# Point mutations in a minibinder against RimM

The target was ribosome maturation factor RimM, from Bacteroidales.

Target sequence: MITLDRLTPIGRLGKPHGINGEINAYLDVDIDIDSLKRIILMIDGIYVPFFIASMRQKRSDTFIMALDDINNEREAAELTNHPLYVLTSDNVIAEDDIDEDDRGLYASDLIGFTVIDDATRQTVGEITDINDSTENVLFVVATPSSATVYLPVADEFITEIDTDRRILRMNLPEGILDL

Starting minibinder sequence: PSEEEIEEFKKIQLKKTLERVKFNIVQVVKDIISGKIDSEEMVEDEFNVIEDDVIYRFKKYKLEGILKVLAIIKIFKKLVFKLLKYQQKLNANQ

Predicted complex (target, then binder):
């Protein structure tokens, strides 16, 4: 049986994100995300492990998690507001002396960046906001014609981030801009 | 849902739970060999995770035979502790 003395609290779960079982997570401790493989929740008097299928950062302290076997909004809703724990022995707490310039980029850090379609090498527009009101997190992109385009926040579409020039290059599926 | 659909769902969940146990034990073995797990305390933590996952899923899906599954996990835990001791001995000789 997992006991509380083996656990480190790291934040809490929020509301479901979308309809496919993803859930918001609010972390109040600096976590090495690449090392985080599982979380622990107190359910019905026991500490239960949940394994992370995928995780992506939305803001500096806000994440979207997909958990194994949590496949719909109803299942995700059952986990809302649970305190998040990790096994202390998993060693996922980041060191206090981490250089903040090396902590990487969040989706909200890219607000103000120019999006370039890598296939056409054409400017798509400027990122003005992040939309998380749907099942997918989206860049809100203002085009030169003043139309708004919604582009997925996902690593498989991002080819380059140039922070000096404030450019985001994306490899977008054919037809995504014709919506 | 029909009684047949319920029993088929339970069979699927039992199989999935046992596959998770196997996967997690194999990961413990790999982590011992690579040096990522190097203490009895870490092995205890891993097996507590495996057992509590089983307890939760058996309760959630109303599966039967939990004591047999936990006994099998305990047998594997003893074998994994022997592997840990062997690996610790190898590392001390390097």
């Amino acid at each position: 049986m997992i006991t509380l003395d083996r656990l480190t609290p790291i934040g809490r779960l929020g509301k479901p994100h979308g309809i496919n079982g993803e859930i918001n997570a609010y972390l109040d401790v600096d976590i090495d995300i690449d090392s985080l493989k599982r979380i622990i929740l107190m359910i019905d008097g026991i500490y239960v492990p949940f394994f992370i299928a995928s995780m992506r950062q939305k803001r500096s302290d806000t994440f979207i998690m997909a958990l194994d076997d949590i496949n719909n909004e109803r299942e995700a809703a059952e986990l809302t507001n649970h305190p998040l724990y990790v096994l202390t022995s998993d060693n996922v707490i980041a060191e206090d002396d981490i250089d903040e310039d090396d902590r990487g980029l969040y989706a909200s850090d890219l607000i103000g960046f120019t999006v370039i379609d890598d296939a056409t090498r054409q400017t798509v527009g400027e990122i003005t906001d992040i939309n998380d009101s749907t099942e997918n997190v989206l860049f809100v992109v203002a085009t030169p014609s003043s139309a708004t385009v919604y582009l997925p926040v996902a690593d498989e579409f991002i080819t380059e981030i140039d922070t000096d020039r404030r450019i985001l290059r994306m490899n977008l599926p054919e037809g995504i801009l014709d919506l | 849902p029909s009684e047949e659909e319920i029993e088929e769902f339970k069979k699927i969940q039992l199989k999935k739970t046992l596959e998770r146990v196997k996967f997690n034990i194999v990961q413990v073995v790999k982590d011992i060999i690579s040096g990522k797990i190097d203490s009895e305390e870490m092995v205890e933590d891993e097996f507590n995770v495996i057992e509590d996952d089983v307890i939760y899923r058996f309760k959630k899906y109303k599966l039967e035979g939990i004591l047999k599954v936990l006994a099998i996990i305990k047998i594997f835990k003893k074998l994994v502790f022997k592997l840990l001791k062997y690996q610790q001995k190898l590392n001390a000789n390097q």

None of these binders was made or tested, so every structure and every effect on binding is a prediction.

## Trial 1: Arg57Met

Arg57Met was a large loss for predicted binding. In the starting design, our template, Arg57 sat on the binder's second helix and formed a salt bridge with the target's Asp69. Methionine kept a long side chain but gave up the positive charge, and the variant could no longer be placed on RimM with confidence. That suggested the charge pair helped hold the binder in position, and arginine stayed.

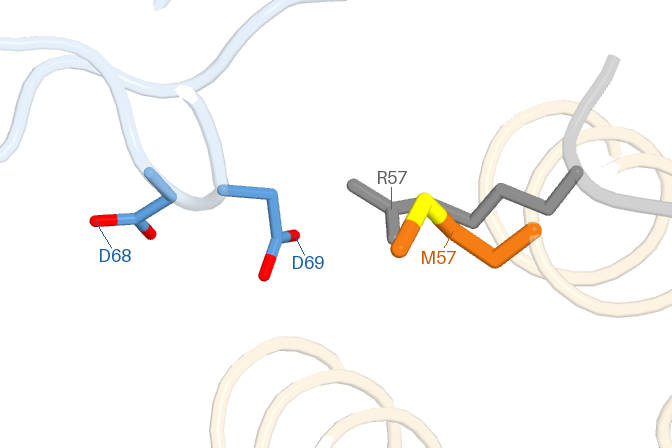
Arg57Met beside the target's Asp68 and Asp69, with the old side chain in gray, the new one in orange and target residues in blue. Here and below, any dashes link polar atoms that lie close in one sampled model; the description keeps to bonds found in a majority of the models.

## Trial 2: Tyr56His

With Tyr56His, predicted binding held steady. One position earlier on that helix, Tyr56 lay against a hydrophobic patch formed by the target's Ile43, Val48 and Phe50. The smaller histidine ring kept only Val48. Elsewhere, though, the binder's Val49 met the target's Arg38, and its Lys59 paired with the target's Asp44, which may have made up the difference. The template was unchanged.

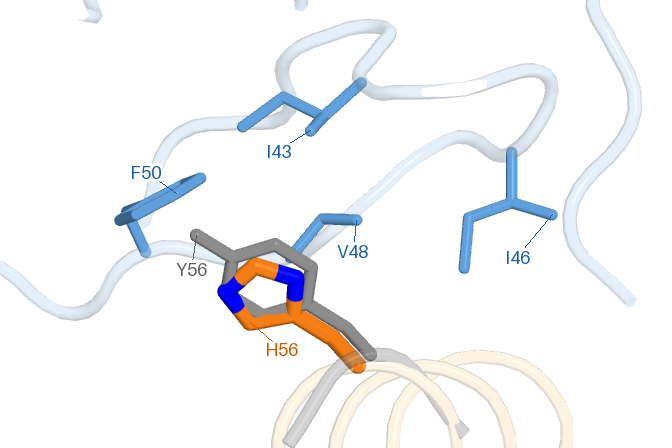
Tyr56His with the target's Ile43, Ile46, Val48 and Phe50.

## Trial 3: Gln13Arg

Gln13Arg rendered the binder neither more nor less potent in its predicted binding. Gln13, on the first helix, had no lasting contact with RimM, whereas arginine formed a salt bridge with the target's Asp69. Why was that not rewarded? The binder's Lys16, Arg20 and Arg57 already paired with the same aspartate, so another positive charge probably had little to add. The mutation was not kept.

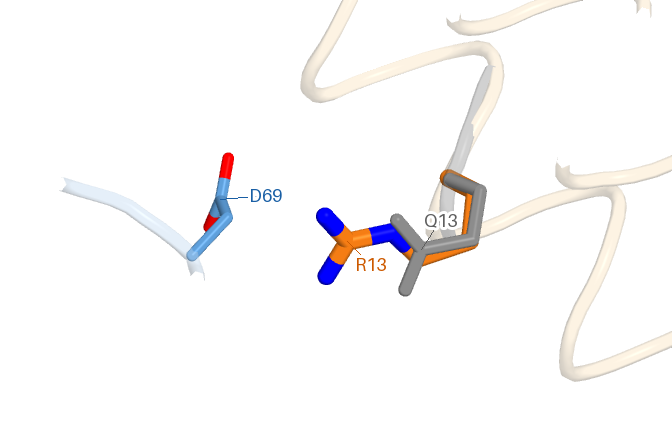
Gln13Arg and the target's Asp69.

## Trial 4: Tyr56Gln

The Tyr56Gln variant was predicted to bind RimM far worse. A flexible, polar amide replaced the ring that had covered the target's Ile43, Val48 and Phe50, and no reliable bound arrangement emerged. Since histidine had been tolerated here, the likely requirement was a flat ring against this patch, more than tyrosine in particular. The template kept Tyr56.

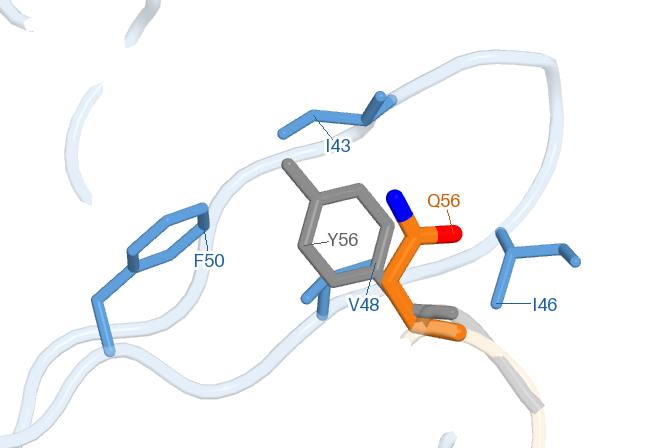
Tyr56Gln among the target's Ile43, Ile46, Val48 and Phe50.

## Trial 5: Glu51Lys

Glu51Lys, applied to the template, yielded a looser binder in the prediction. Glu51, on the second helix, only grazed the target's Met1, and lysine found no stable partner. Next door, the binder's Asp52 lost its packing against the target's Ile2. Reversing the charge may have unsettled the fit around RimM's amino terminus, and the mutation was dropped.

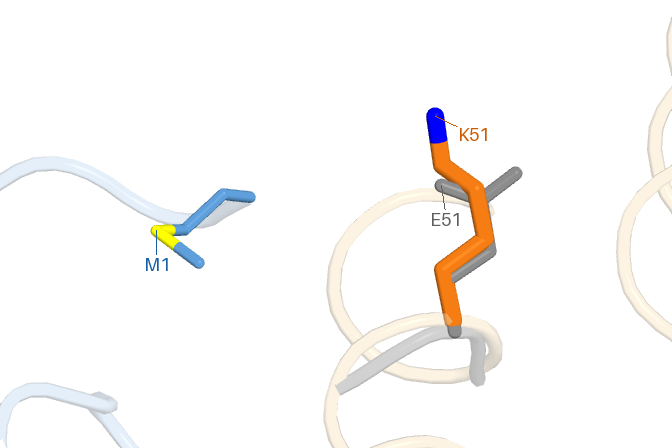
Glu51Lys near the target's Met1.

## Trial 6: Asn24Asp

Asn24Asp was a loss for computed binding. On the first helix, Asn24 just brushed the target's Phe51, and aspartate did the same, so the contacts did not explain the result. A negative charge may have been unwelcome beside an aromatic ring on an acidic target. Asparagine remained in the template.

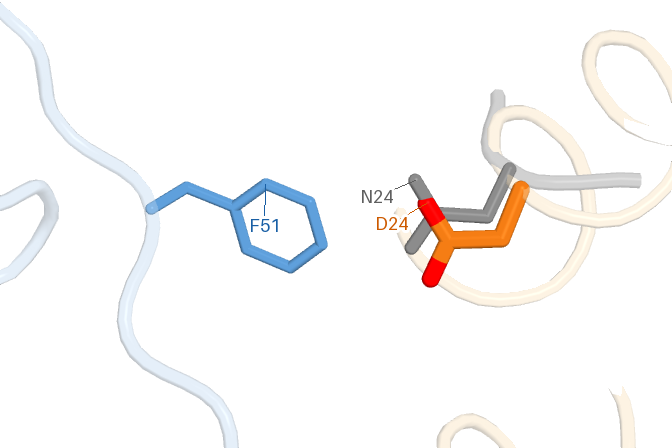
Asn24Asp beside the target's Phe51.

## Trial 7: Ile55Met

With Ile55Met, modelled binding weakened. Ile55, on the second helix, made glancing contact with the target's Met1 and Ile46, while methionine retained only the touch on Met1. The branched isoleucine perhaps fitted this edge better than a flexible chain, although such light contacts were thin evidence. The template did not change.

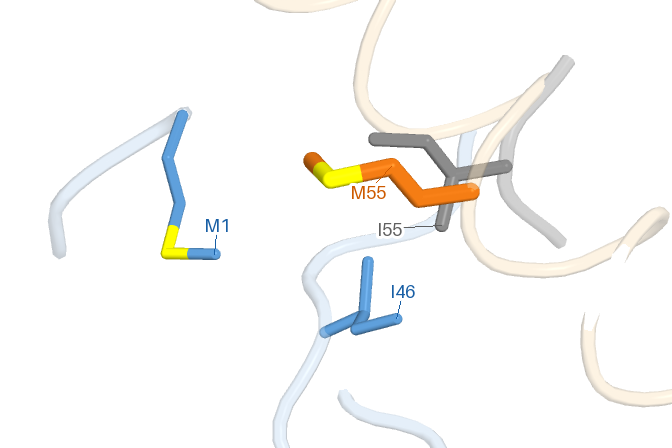
Ile55Met with the target's Met1 and Ile46.

## Trial 8: Asn48Phe

Asn48Phe rendered the binder far less potent at binding RimM, as predicted. Asn48, on the second helix, had rested against the target's Met1 and Ile2 and formed a hydrogen bond to the backbone of Met1. Phenylalanine could not make that bond and needed more room, and the variant had no convincing placement on the target. Either the missing bond or the bulk could have been responsible. Asn48 stayed.

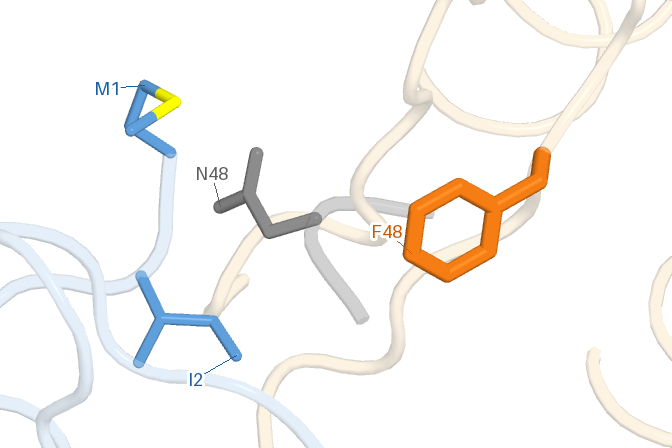
Asn48Phe, laid onto the template's pose, with the target's Met1 and Ile2.

## Trial 9: Arg20Glu

The Arg20Glu variant was expected to bind much worse than the template. From the first helix, Arg20 had formed a salt bridge with the target's Asp69. Glutamate would have brought a negative charge toward that residue and its neighbour Asp68, and the modelled complex became uncertain. The mutation was discarded, although this trial alone could not separate lost attraction from added repulsion.

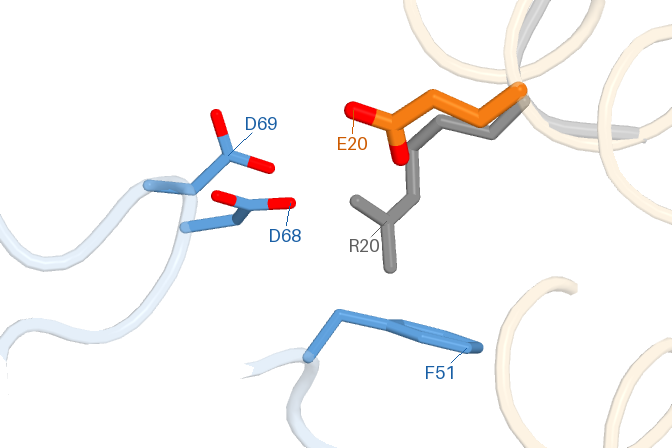
Arg20Glu, superimposed on the template's pose, with the target's Phe51, Asp68 and Asp69.

## Trial 10: Asp45Trp

Asp45Trp yielded a far looser predicted binder than the template. Asp45, on the second helix, had been busy: it paired with the target's Arg6, lay against Leu87 and formed a hydrogen bond with Ser89. With tryptophan, no dependable binding geometry was found. A bulky, neutral ring was presumably a poor substitute for a small carboxylate between those polar partners, and aspartate was retained.

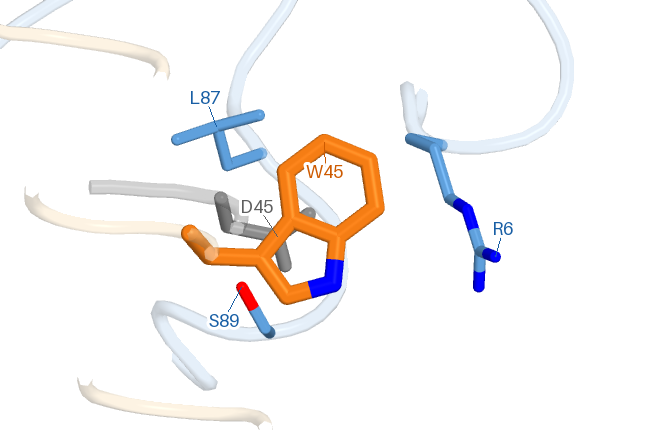
Asp45Trp with the target's Arg6, Leu87 and Ser89.

## Trial 11: Arg20Gln

Arg20Gln was a large loss for modelled binding. Neutral glutamine could not replace the salt bridge to the target's Asp69, and once again the binder's position was unresolved. Here there was no added repulsion to blame. Taken with the glutamate result, this pointed to the loss of arginine itself, its charge or its reach, as the shared problem. Arg20 stayed in place.

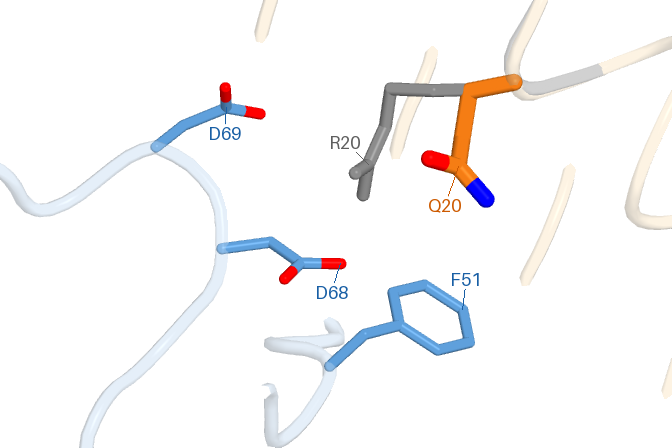
Arg20Gln, overlaid on the template's pose, with the target's Phe51, Asp68 and Asp69.

## Trial 12: Asp52Ala

With Asp52Ala, predicted binding improved greatly. Asp52, on the second helix, had touched the target's Met1 and Ile2 and formed a hydrogen bond to the backbone of Ile2. Alanine kept only the packing against Ile2. Meanwhile, the binder's Lys59 gained a salt bridge with the target's Asp44, and its Val49 lost contact with Ile2.

So a hydrogen bond was given up, and the design still came out ahead. One reading was that holding a carboxylate against hydrophobic residues had cost more than the bond repaid. Alanine's preference for helices may also have helped. This variant became the template.

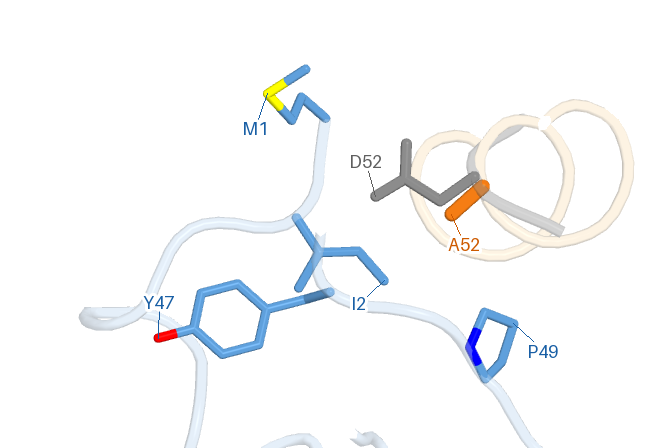
Asp52Ala with the target's Met1, Ile2, Tyr47 and Pro49.

## Trial 13: Asp45Arg

Asp45Arg rendered the new template much less potent in computed binding. Arginine did find partners, forming hydrogen bonds with the target's Ser89 and a salt bridge with Asp90. But it gave up aspartate's contacts with the target's Arg6 and Leu87, and put a positive charge near Arg38.

Packing was also lost between the binder's Glu41, Asn48 and Val49 and the target's Arg6, Ile2 and Leu87, respectively. As with tryptophan, the site appeared to prefer a short, acidic side chain, and Asp45 was kept.

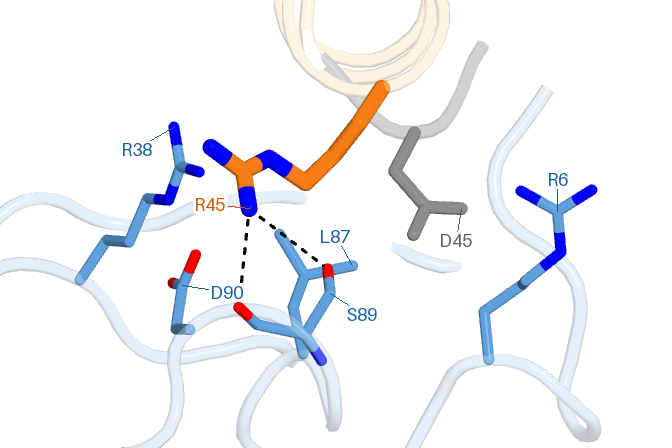
Asp45Arg among the target's Arg6, Arg38, Leu87, Ser89 and Asp90.

## Trial 14: Asp53Tyr

The Asp53Tyr variant was predicted to bind RimM better. Asp53, on the second helix, had leaned on the target's Pro49, and tyrosine extended that contact to Phe51. The binder's Asn24 and Val49 now settled against Phe51 too. In exchange, its Ile55 lost contact with the target's Ile46, and its Lys59 lost the bridge to Asp44. Covering a hydrophobic surface with a ring in place of a charge plausibly outweighed those losses. The mutation joined Asp52Ala in the template.

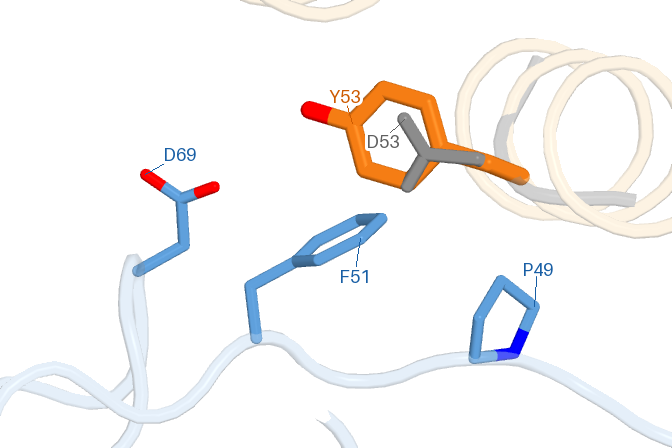
Asp53Tyr with the target's Pro49, Phe51 and Asp69.

## Trial 15: Arg57Lys

Arg57Lys, applied to this template, yielded a binder of about equal predicted strength. Lysine preserved the salt bridge that arginine had made with the target's Asp69. Set beside the methionine result on the earlier template, this suggested that position 57 needed a positive charge more than arginine's particular shape. With no clear gain, the mutation was not adopted.

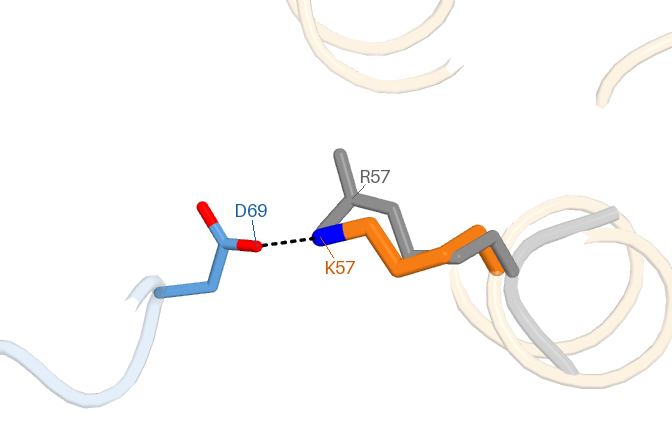
Arg57Lys and the target's Asp69.

## The final design: Asp52Ala+Asp53Tyr

The best design overall carried Asp52Ala+Asp53Tyr. It was predicted to bind far better than the starting design, and its interface was modelled with confidence.

Final sequence: PSEEEIEEFKKIQLKKTLERVKFNIVQVVKDIISGKIDSEEMVEDEFNVIEAYVIYRFKKYKLEGILKVLAIIKIFKKLVFKLLKYQQKLNANQ

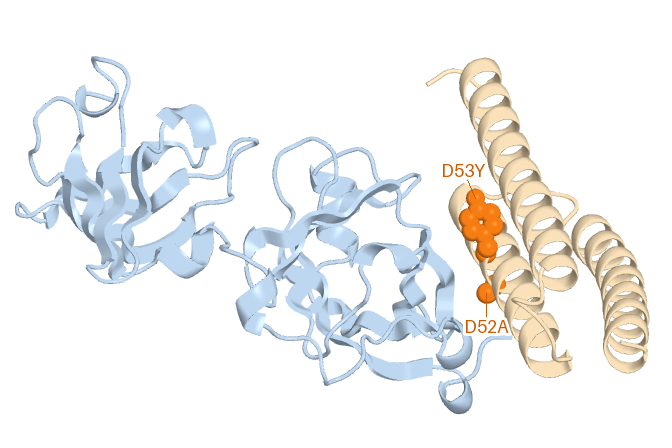
The whole final complex, with RimM in pale blue, the binder in pale orange and the side chains of Asp52Ala+Asp53Tyr as orange spheres.

## What RimM wanted from a binder

The predictions favored an interface carried mainly by the binder's second helix, with uncharged side chains over the target's hydrophobic surface. That meant a small Ala52 against the target's Ile2, Val49 and an aromatic Tyr53 over Pro49 and Phe51, and a ring at position 56 facing Ile43, Val48 and Phe50.

Around that core, they favored matched polar groups. The binder's Glu41 and Asp45 paired with the target's Arg6, its Glu46 paired with Arg38, and its Asn48 bonded to the backbone of Met1. Arginine or lysine at binder position 57 suited the target's Asp69. On the first helix, Arg20 ended up paired with the target's Asp68 and, like the neutral Asn24, resting against Phe51.

The changes to avoid, by these predictions, were removing the positive charge at binder position 20 or 57, putting large side chains at 45 or 48, and losing the ring at 56. Asn24Asp, Glu51Lys and Ile55Met carried smaller penalties. Both predicted gains came from replacing an aspartate that faced hydrophobic target residues, while the aspartate with a charged partner was best left alone.